Student: The binder covers a patch of helices and adjoining loop on an HD family hydrolase from Enterobacterales, where aromatic side chains lie among charged ones. It is a nanobody, numbered sequentially along its chain.

The target sequence is: MSYIATTTNKHFYYLDVRIEDIDIQDIASGLANECRFNGLIDNFYSVAQHLVYVSYLVAPEYALEALLHDASEAYVKDLPSTISDAVNFADLMMLATEKRDLEIDVGSNWLMLDDIPESDFVVNPLTPPQAKSMFLRRFYELCKGKING

The starting nanobody is: QVQLQQSGGGLVQAGGSLRLSCAASGRTLDDYNVGWFRQAPGKEREFVGGILYSNGIETYADSVRGRFTISRDDAKATVYLQMNSLKPEDTAVYYCATVETTEPPYSAGDFDIWGQGTQVTVSS

A model of the two together, with the target as the first chain:
Amino acid sequence: MSYIATTTNKHFYYLDVRIEDIDIQDIASGLANECRFNGLIDNFYSVAQHLVYVSYLVAPEYALEALLHDASEAYVKDLPSTISDAVNFADLMMLATEKRDLEIDVGSNWLMLDDIPESDFVVNPLTPPQAKSMFLRRFYELCKGKING
Amino acid sequence: QVQLQQSGGGLVQAGGSLRLSCAASGRTLDDYNVGWFRQAPGKEREFVGGILYSNGIETYADSVRGRFTISRDDAKATVYLQMNSLKPEDTAVYYCATVETTEPPYSAGDFDIWGQGTQVTVSS
Repeated sequence: MSYIATTTNKHFYYLDVRIEDIDIQDIASGLANECRFNGLIDNFYSVAQHLVYVSYLVAPEYALEALLHDASEAYVKDLPSTISDAVNFADLMMLATEKRDLEIDVGSNWLMLDDIPESDFVVNPLTPPQAKSMFLRRFYELCKGKING
Repeated sequence: QVQLQQSGGGLVQAGGSLRLSCAASGRTLDDYNVGWFRQAPGKEREFVGGILYSNGIETYADSVRGRFTISRDDAKATVYLQMNSLKPEDTAVYYCATVETTEPPYSAGDFDIWGQGTQVTVSS
């Protein structure tokens, strides 16, 4: 199944990199090896794991967009990104959750998180192979769901 | 047909610990999310925590986060609820439940199959 089949695919079309030229295995590997909060936490925490969480915090029609919204950062620098408001809000919710669970900048208020609720998720950082597997499983779940009639 | 068998409840003093078990029979839990709920006398059933069995993502209600931990044993098709630092307010009948979905469950209405319930009593 092509990711192009989602209602949000038109946002992805503004990228310089065509989706048909991207192997999901390469995307998952790159995102699973990309560290979030580098230098601010004691453990490795990947972009891939972050994206899986965000994909659960949106309505189903936005879930594939949420999962893939940072995919270009793994392979193509400086691409513009336009995402739906629902995905952007979920991304902030997950950031608030990550700040809580990874104890990032404890005691400091981040203004972008004002009035942003935390999710019920508890973040337990995964290794790169684990995060890659998690990302790929979520991707195929979302693609399988699109063919349900 | 899957059935959920619960065990592990009982009486414990405040500050103590218990581990509840929820074992599936008839099939594996590979495609099922597991949730834990509890119901105190005279109150509505409330969400305690859950685990996405396929990828292990954990969720917890604010009232138990940091004290309760969900884990699984894939070989035994069993999910556990480790309850530490128990308080009298944790006294309730605890239920495990499963649902096949790609979405995190948020309420009892999202779950299809329920265990029989296990009493947990925390004395002060």

How do they meet?

Tutor: The binder's CDR2 lies against target Tyr53, Tyr56, Phe121 and Met134, while CDR3 reaches target Arg138 and Glu141. All structures and outcomes here come from computed complexes and their interface scores, not from measurement. Each mutant is built on, and compared with, the best design so far, called the reference.

Student: What does p.Thr102Leu do in CDR3?

Tutor: Predicted affinity is about unchanged. Threonine rests against target Glu141, whereas leucine finds no lasting partner, so that contact seems dispensable. The reference stays.

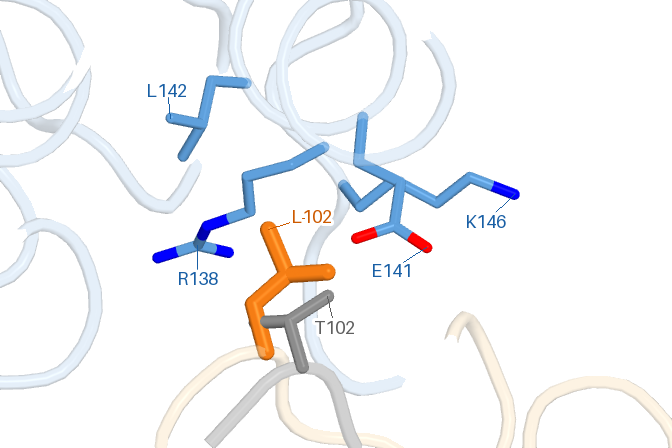
The p.Thr102Leu site, with the old side chain gray, the new one orange, and target Arg138, Glu141, Leu142 and Lys146 blue. Only one of the repeated predictions is pictured each time, with dashes for its possible hydrogen bonds; the text follows the consensus of the predictions, so the two can differ.

Student: And p.Glu58Lys in CDR2?

Tutor: Predicted affinity falls sharply. Binder Glu58 shares a backbone hydrogen bond with target Val122, and the mutant cannot be placed reliably. Lysine has the same backbone, so the reversed charge may be responsible.

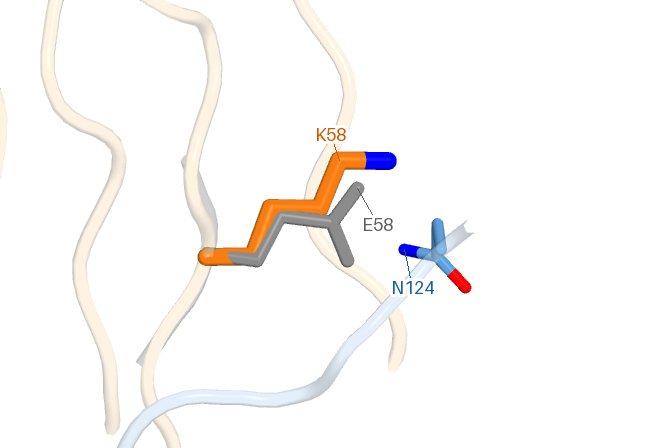
The p.Glu58Lys mutant laid onto the reference pose, beside target Asn124.

Student: What about p.Thr102Leu with p.Pro104Met?

Tutor: The pair is expected to hurt. Binder Leu102 now touches target Glu141 and Ile147, and binder Tyr106 meets target Asp120, but methionine loses the proline's contacts with target Tyr56 and Phe121. Since the leucine alone is neutral, replacing the proline is the likely cost.

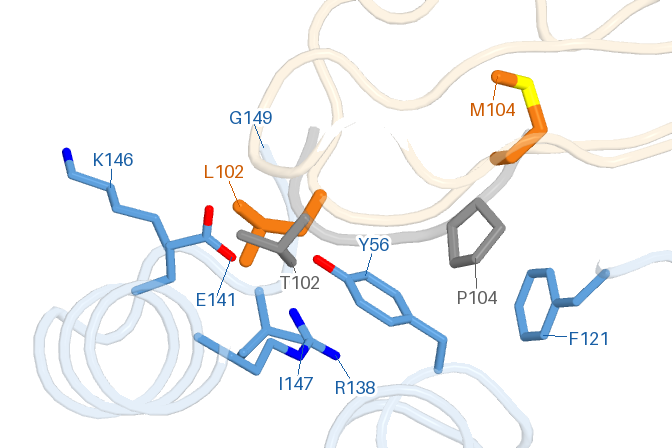
Substitutions p.Thr102Leu and p.Pro104Met, with target residues including Tyr56, Phe121, Glu141 and Ile147.

Student: And p.Asn55Gln with p.Thr102Leu?

Tutor: Predicted affinity rises, and both enter the reference. In CDR2, Asn55 hydrogen-bonds to target Tyr56 and touches Met134. Glutamine lies against both and hydrogen-bonds to target Arg137 and the Met134 backbone. Its extra reach probably explains the gain, as the leucine is neutral alone and has no steady contact here. The gain comes despite binder Glu103 losing its salt bridge to target Arg138, and binder Pro104 leaving target Phe121.

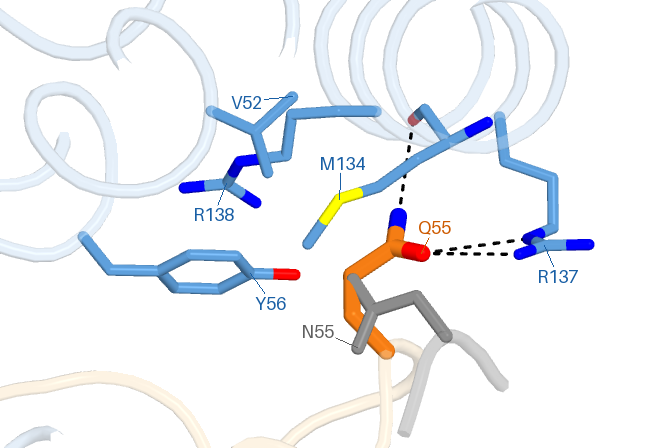
Substitution p.Asn55Gln among target Val52, Tyr56, Met134, Arg137 and Arg138.

Student: How do p.Tyr53Arg and p.Ile57Tyr fare together?

Tutor: They give a far poorer predicted binder. In the reference, both CDR2 residues touch target Tyr56 and Phe121, and binder Ile57 also meets the target's own Tyr53. The mutant has no dependable placement. Added charge or bulk may disrupt this aromatic patch, but their effects cannot be separated.

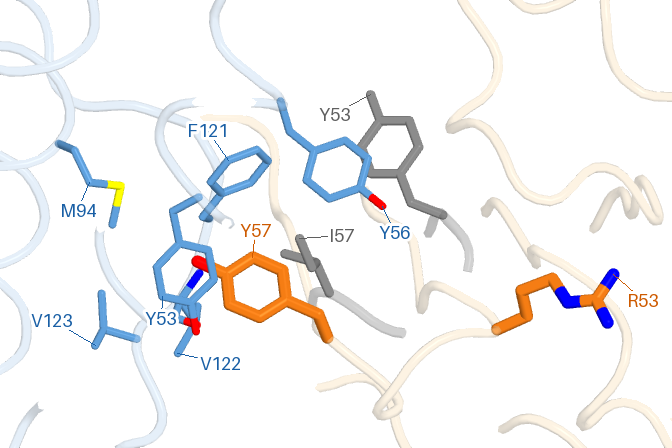
Substitutions p.Ile57Tyr and p.Tyr53Arg laid onto the reference pose, near target Tyr53, Tyr56 and Phe121.

Student: What about p.Ile57Thr alone?

Tutor: It is expected to hurt badly. Isoleucine's fit against target Tyr53, Tyr56 and Phe121 gives way to an uncertain pose. Threonine is probably too small and polar for those rings.

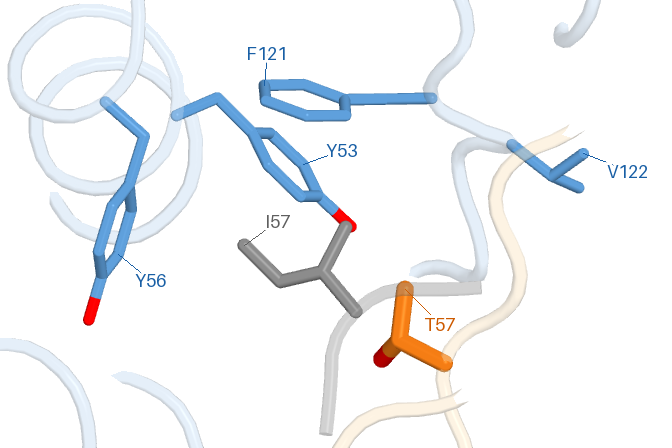
Substitution p.Ile57Thr laid onto the reference pose, with target Tyr53, Tyr56, Phe121 and Val122.

Student: And p.Asn33His with p.Tyr53Trp?

Tutor: The score is about level, so neither is kept. Binder position 33, in CDR1, has no stable contact either way. Tryptophan gives up the tyrosine's contacts with target Tyr56 and Phe121. Perhaps in compensation, binder Glu103 and Pro104 regain target Arg138 and Phe121, respectively.

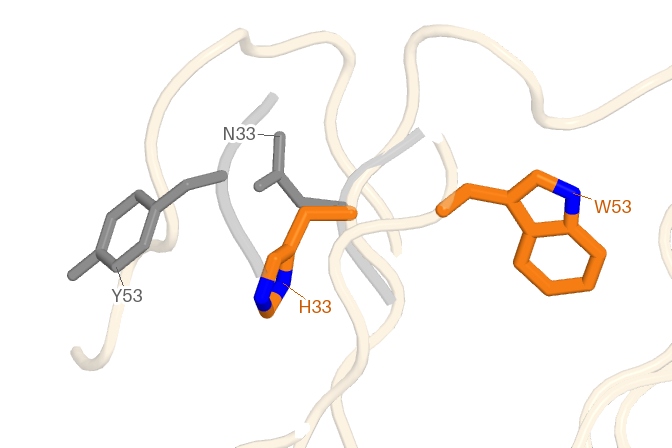
Substitutions p.Tyr53Trp and p.Asn33His, with the old binder laid onto the new pose and no target residue close enough to draw.

Student: What happens with p.Tyr53Leu and p.Glu58Met?

Tutor: This is expected to be a weaker binder. Leucine loses the tyrosine's aromatic partners, although binder Pro104 regains target Phe121. Methionine keeps the backbone bond to target Val122 but lacks the glutamate's hydrogen bond to target Asn124. Either loss could matter.

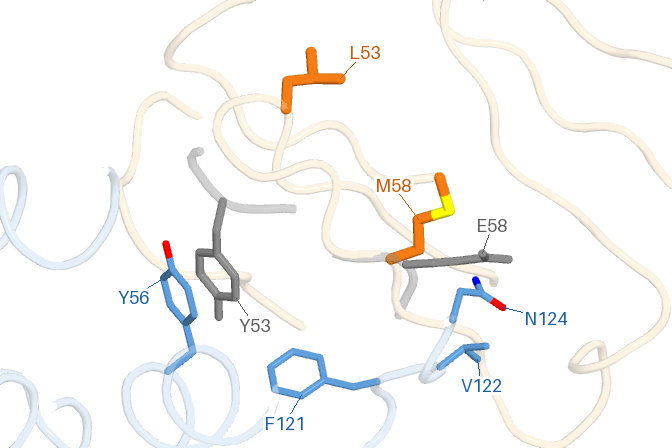
Substitutions p.Glu58Met and p.Tyr53Leu, with target Tyr56, Phe121, Val122 and Asn124.

Student: And p.Tyr106Arg in CDR3?

Tutor: It is expected to help, and becomes the reference. Tyrosine has no steady partner, whereas the long, positive arginine forms a salt bridge with target Asp120, a plausible source of the gain. Binder Glu103 also engages target Tyr56 and Arg138, and binder Pro104 returns to target Phe121.

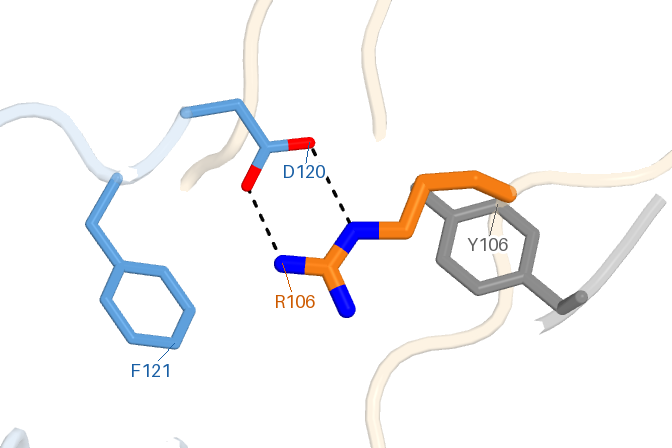
Substitution p.Tyr106Arg near target Asp120 and Phe121, with the old binder laid onto the new pose.

Student: What about p.Tyr32Asp in CDR1 with p.Pro105Val in CDR3?

Tutor: The mutant is superior by the score, and both are carried forward. Neither position holds a target contact before or after. Elsewhere, binder Arg65 gains a salt bridge to target Glu118, binder Glu103 approaches the like-charged target Glu141, and binder Gln55 loses packing against target Arg137. The effect may be indirect, and neither substitution can be credited alone.

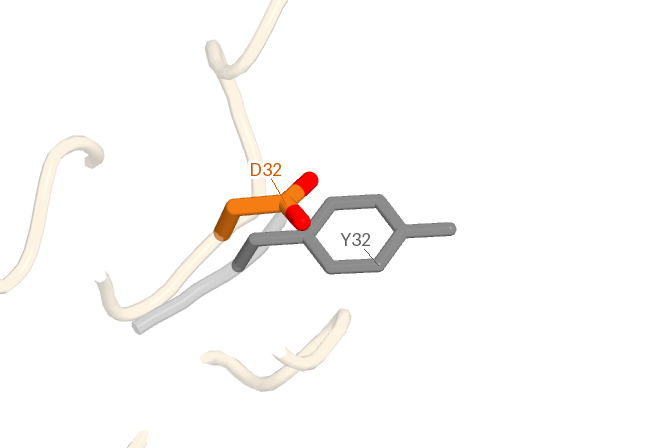
Substitution p.Tyr32Asp, with no target residue close enough to draw.

Student: How does p.Arg106Leu compare?

Tutor: Predicted affinity falls. Leucine still touches target Asp120 but cannot form arginine's salt bridge, and the bridge from binder Arg65 to target Glu118 also goes. Contact without the charge seems insufficient.

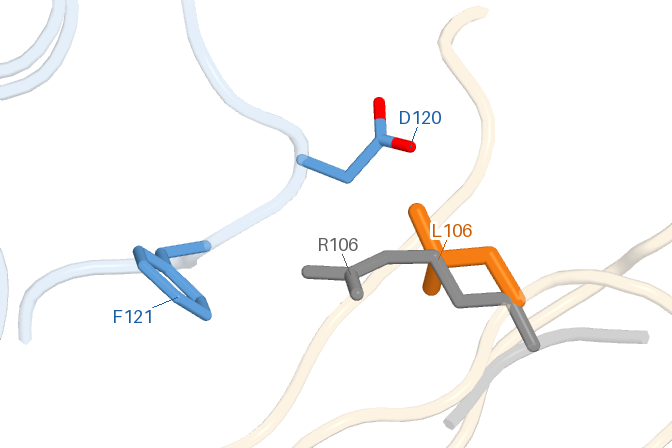
Substitution p.Arg106Leu beside target Asp120 and Phe121.

Student: And going back, with p.Arg106Tyr?

Tutor: That is inferior by the score. Tyrosine only grazes target Asp120 and Phe121, and the salt bridge disappears, which supports charge pairing as arginine's advantage.

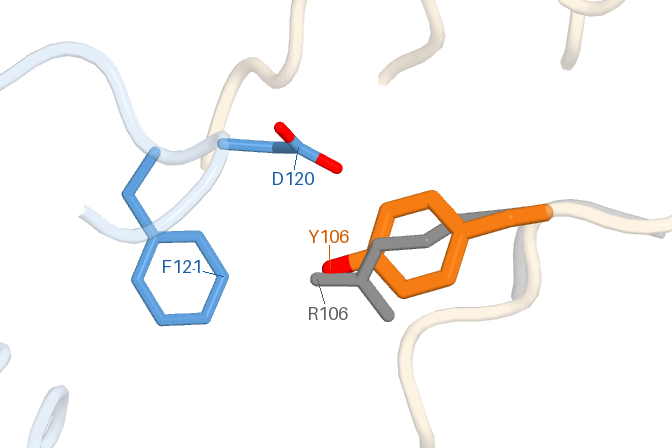
Substitution p.Arg106Tyr beside target Asp120 and Phe121.

Student: What do p.Gln55Ala and p.Glu103Ile do?

Tutor: Predicted affinity falls steeply. Alanine merely brushes target Tyr56, Met134 and Arg137, all of which glutamine hydrogen-bonds to. Isoleucine loses the glutamate's contact with target Tyr56 and its bridge to Arg138. Binder Ser54 and Arg65 lose polar links too, so the cost cannot be assigned to one position.

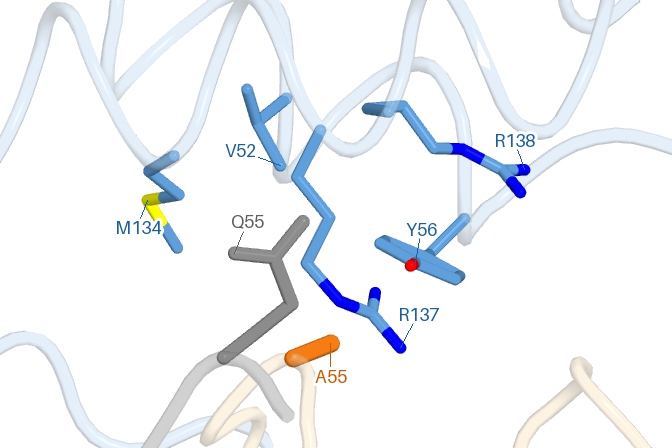
Substitution p.Gln55Ala among target Val52, Tyr56, Met134, Arg137 and Arg138.

Student: And p.Thr59Val with p.Arg106Ser?

Tutor: It is expected to be a much weaker binder. Valine keeps the CDR2 threonine's contacts with target Asp120 and Phe121, but the short serine loses Asp120 entirely. Binder Gln55 also loses packing against target Met134, and binder Arg65 its salt bridge. Removing arginine probably contributes, though valine may as well.

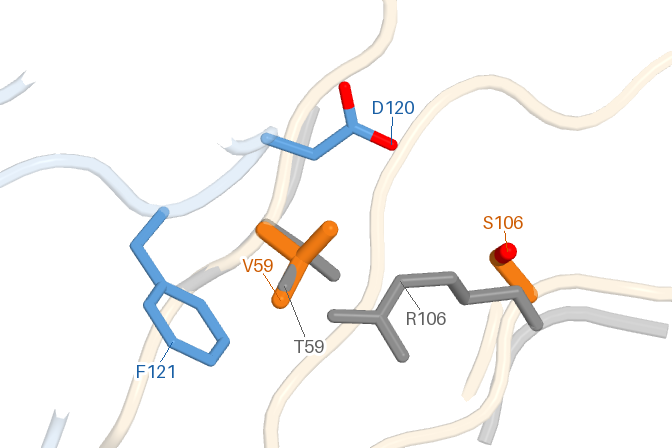
Substitutions p.Thr59Val and p.Arg106Ser, with target Asp120 and Phe121.

Student: What about p.Asn33His with p.Arg106Tyr?

Tutor: This mutant is far inferior by the score. Tyrosine touches target Asp120 without a salt bridge, and binder Arg65 switches from target Glu118 to Asp120. The drop exceeds that for tyrosine alone, yet binder position 33 still has no steady contact, leaving histidine's role unclear.

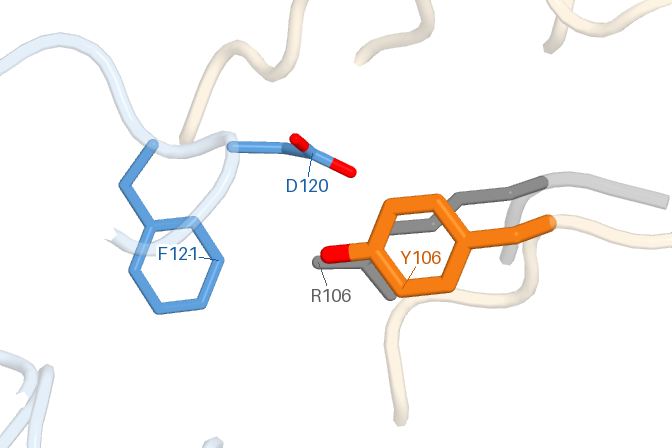
The p.Arg106Tyr site, with target Asp120 and Phe121.

Student: And p.Ile57Phe with p.Pro104Met?

Tutor: Together they are expected to hurt greatly. Phenylalanine keeps target Tyr53 and Met134 but trades Tyr56 and Phe121 for Val52, while methionine retains the proline's partners. The pose shifts, and binder Ser54 and Gln55 lose hydrogen bonds. The ring may be too bulky, although the methionine also appears in an earlier unfavorable pair.

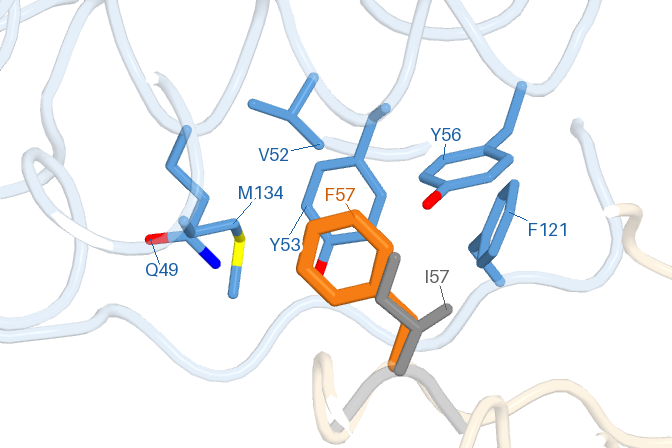
Substitution p.Ile57Phe, with target residues including Val52, Tyr53, Tyr56, Phe121 and Met134.

Student: What does p.Leu102Asn do?

Tutor: Predicted affinity holds roughly steady, and the reference stays. Both side chains rest against target Glu141, and binder Gln55 regains packing against target Arg137. The position appears to accept polar and nonpolar residues alike.

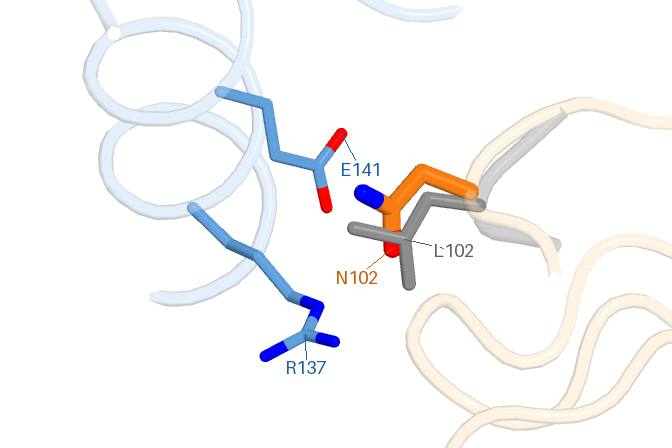
Substitution p.Leu102Asn near target Arg137 and Glu141.

Student: Which design is best overall?

Tutor: The one carrying p.Tyr32Asp, p.Asn55Gln, p.Thr102Leu, p.Pro105Val and p.Tyr106Arg. It is a far better predicted binder than the start, with a confidently modelled interface.

Its sequence is: QVQLQQSGGGLVQAGGSLRLSCAASGRTLDDDNVGWFRQAPGKEREFVGGILYSQGIETYADSVRGRFTISRDDAKATVYLQMNSLKPEDTAVYYCATVETLEPVRSAGDFDIWGQGTQVTVSS

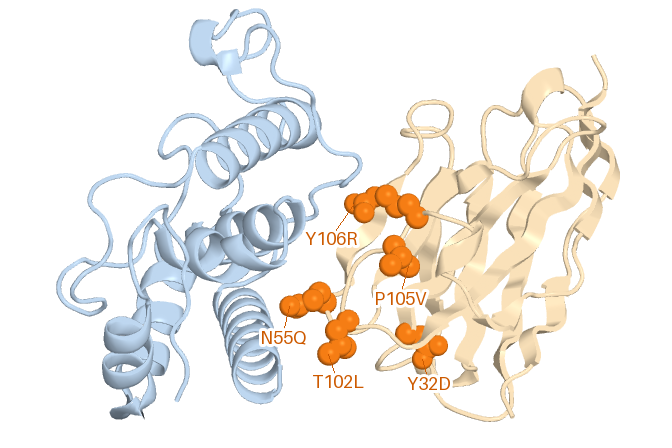
The whole final complex, with the target pale blue, the binder pale orange and side chains that differ from the start as orange spheres.

Student: So what does this target want from a binder?

Tutor: The predictions favor a snug hydrophobic center. Binder Ile57 sits against target Tyr53, Tyr56, Phe121 and Met134, supported by binder Leu52 and Pro104, while binder Glu58 and Tyr60 pair their backbones with target Val122 and Asp120.

Around that center, they favor polar side chains long enough to reach a partner: binder Gln55 for hydrogen bonds to target Tyr56, Arg137 and the Met134 backbone, and binder Arg106 for a salt bridge to target Asp120. Binder Glu103 and Arg65 add bridges to target Arg138 and Glu118, though neither is tested alone. Binder Asp32 and Val105 are favored as a pair, and position 102 is tolerant.

On the binder, the predictions argue against threonine at 57, lysine at 58 and uncharged replacements at 106. Aromatic rings at 57, methionine at 58 or 104, and stripping the polar groups from 55 and 103 also look unfavorable, though that evidence comes only from paired substitutions.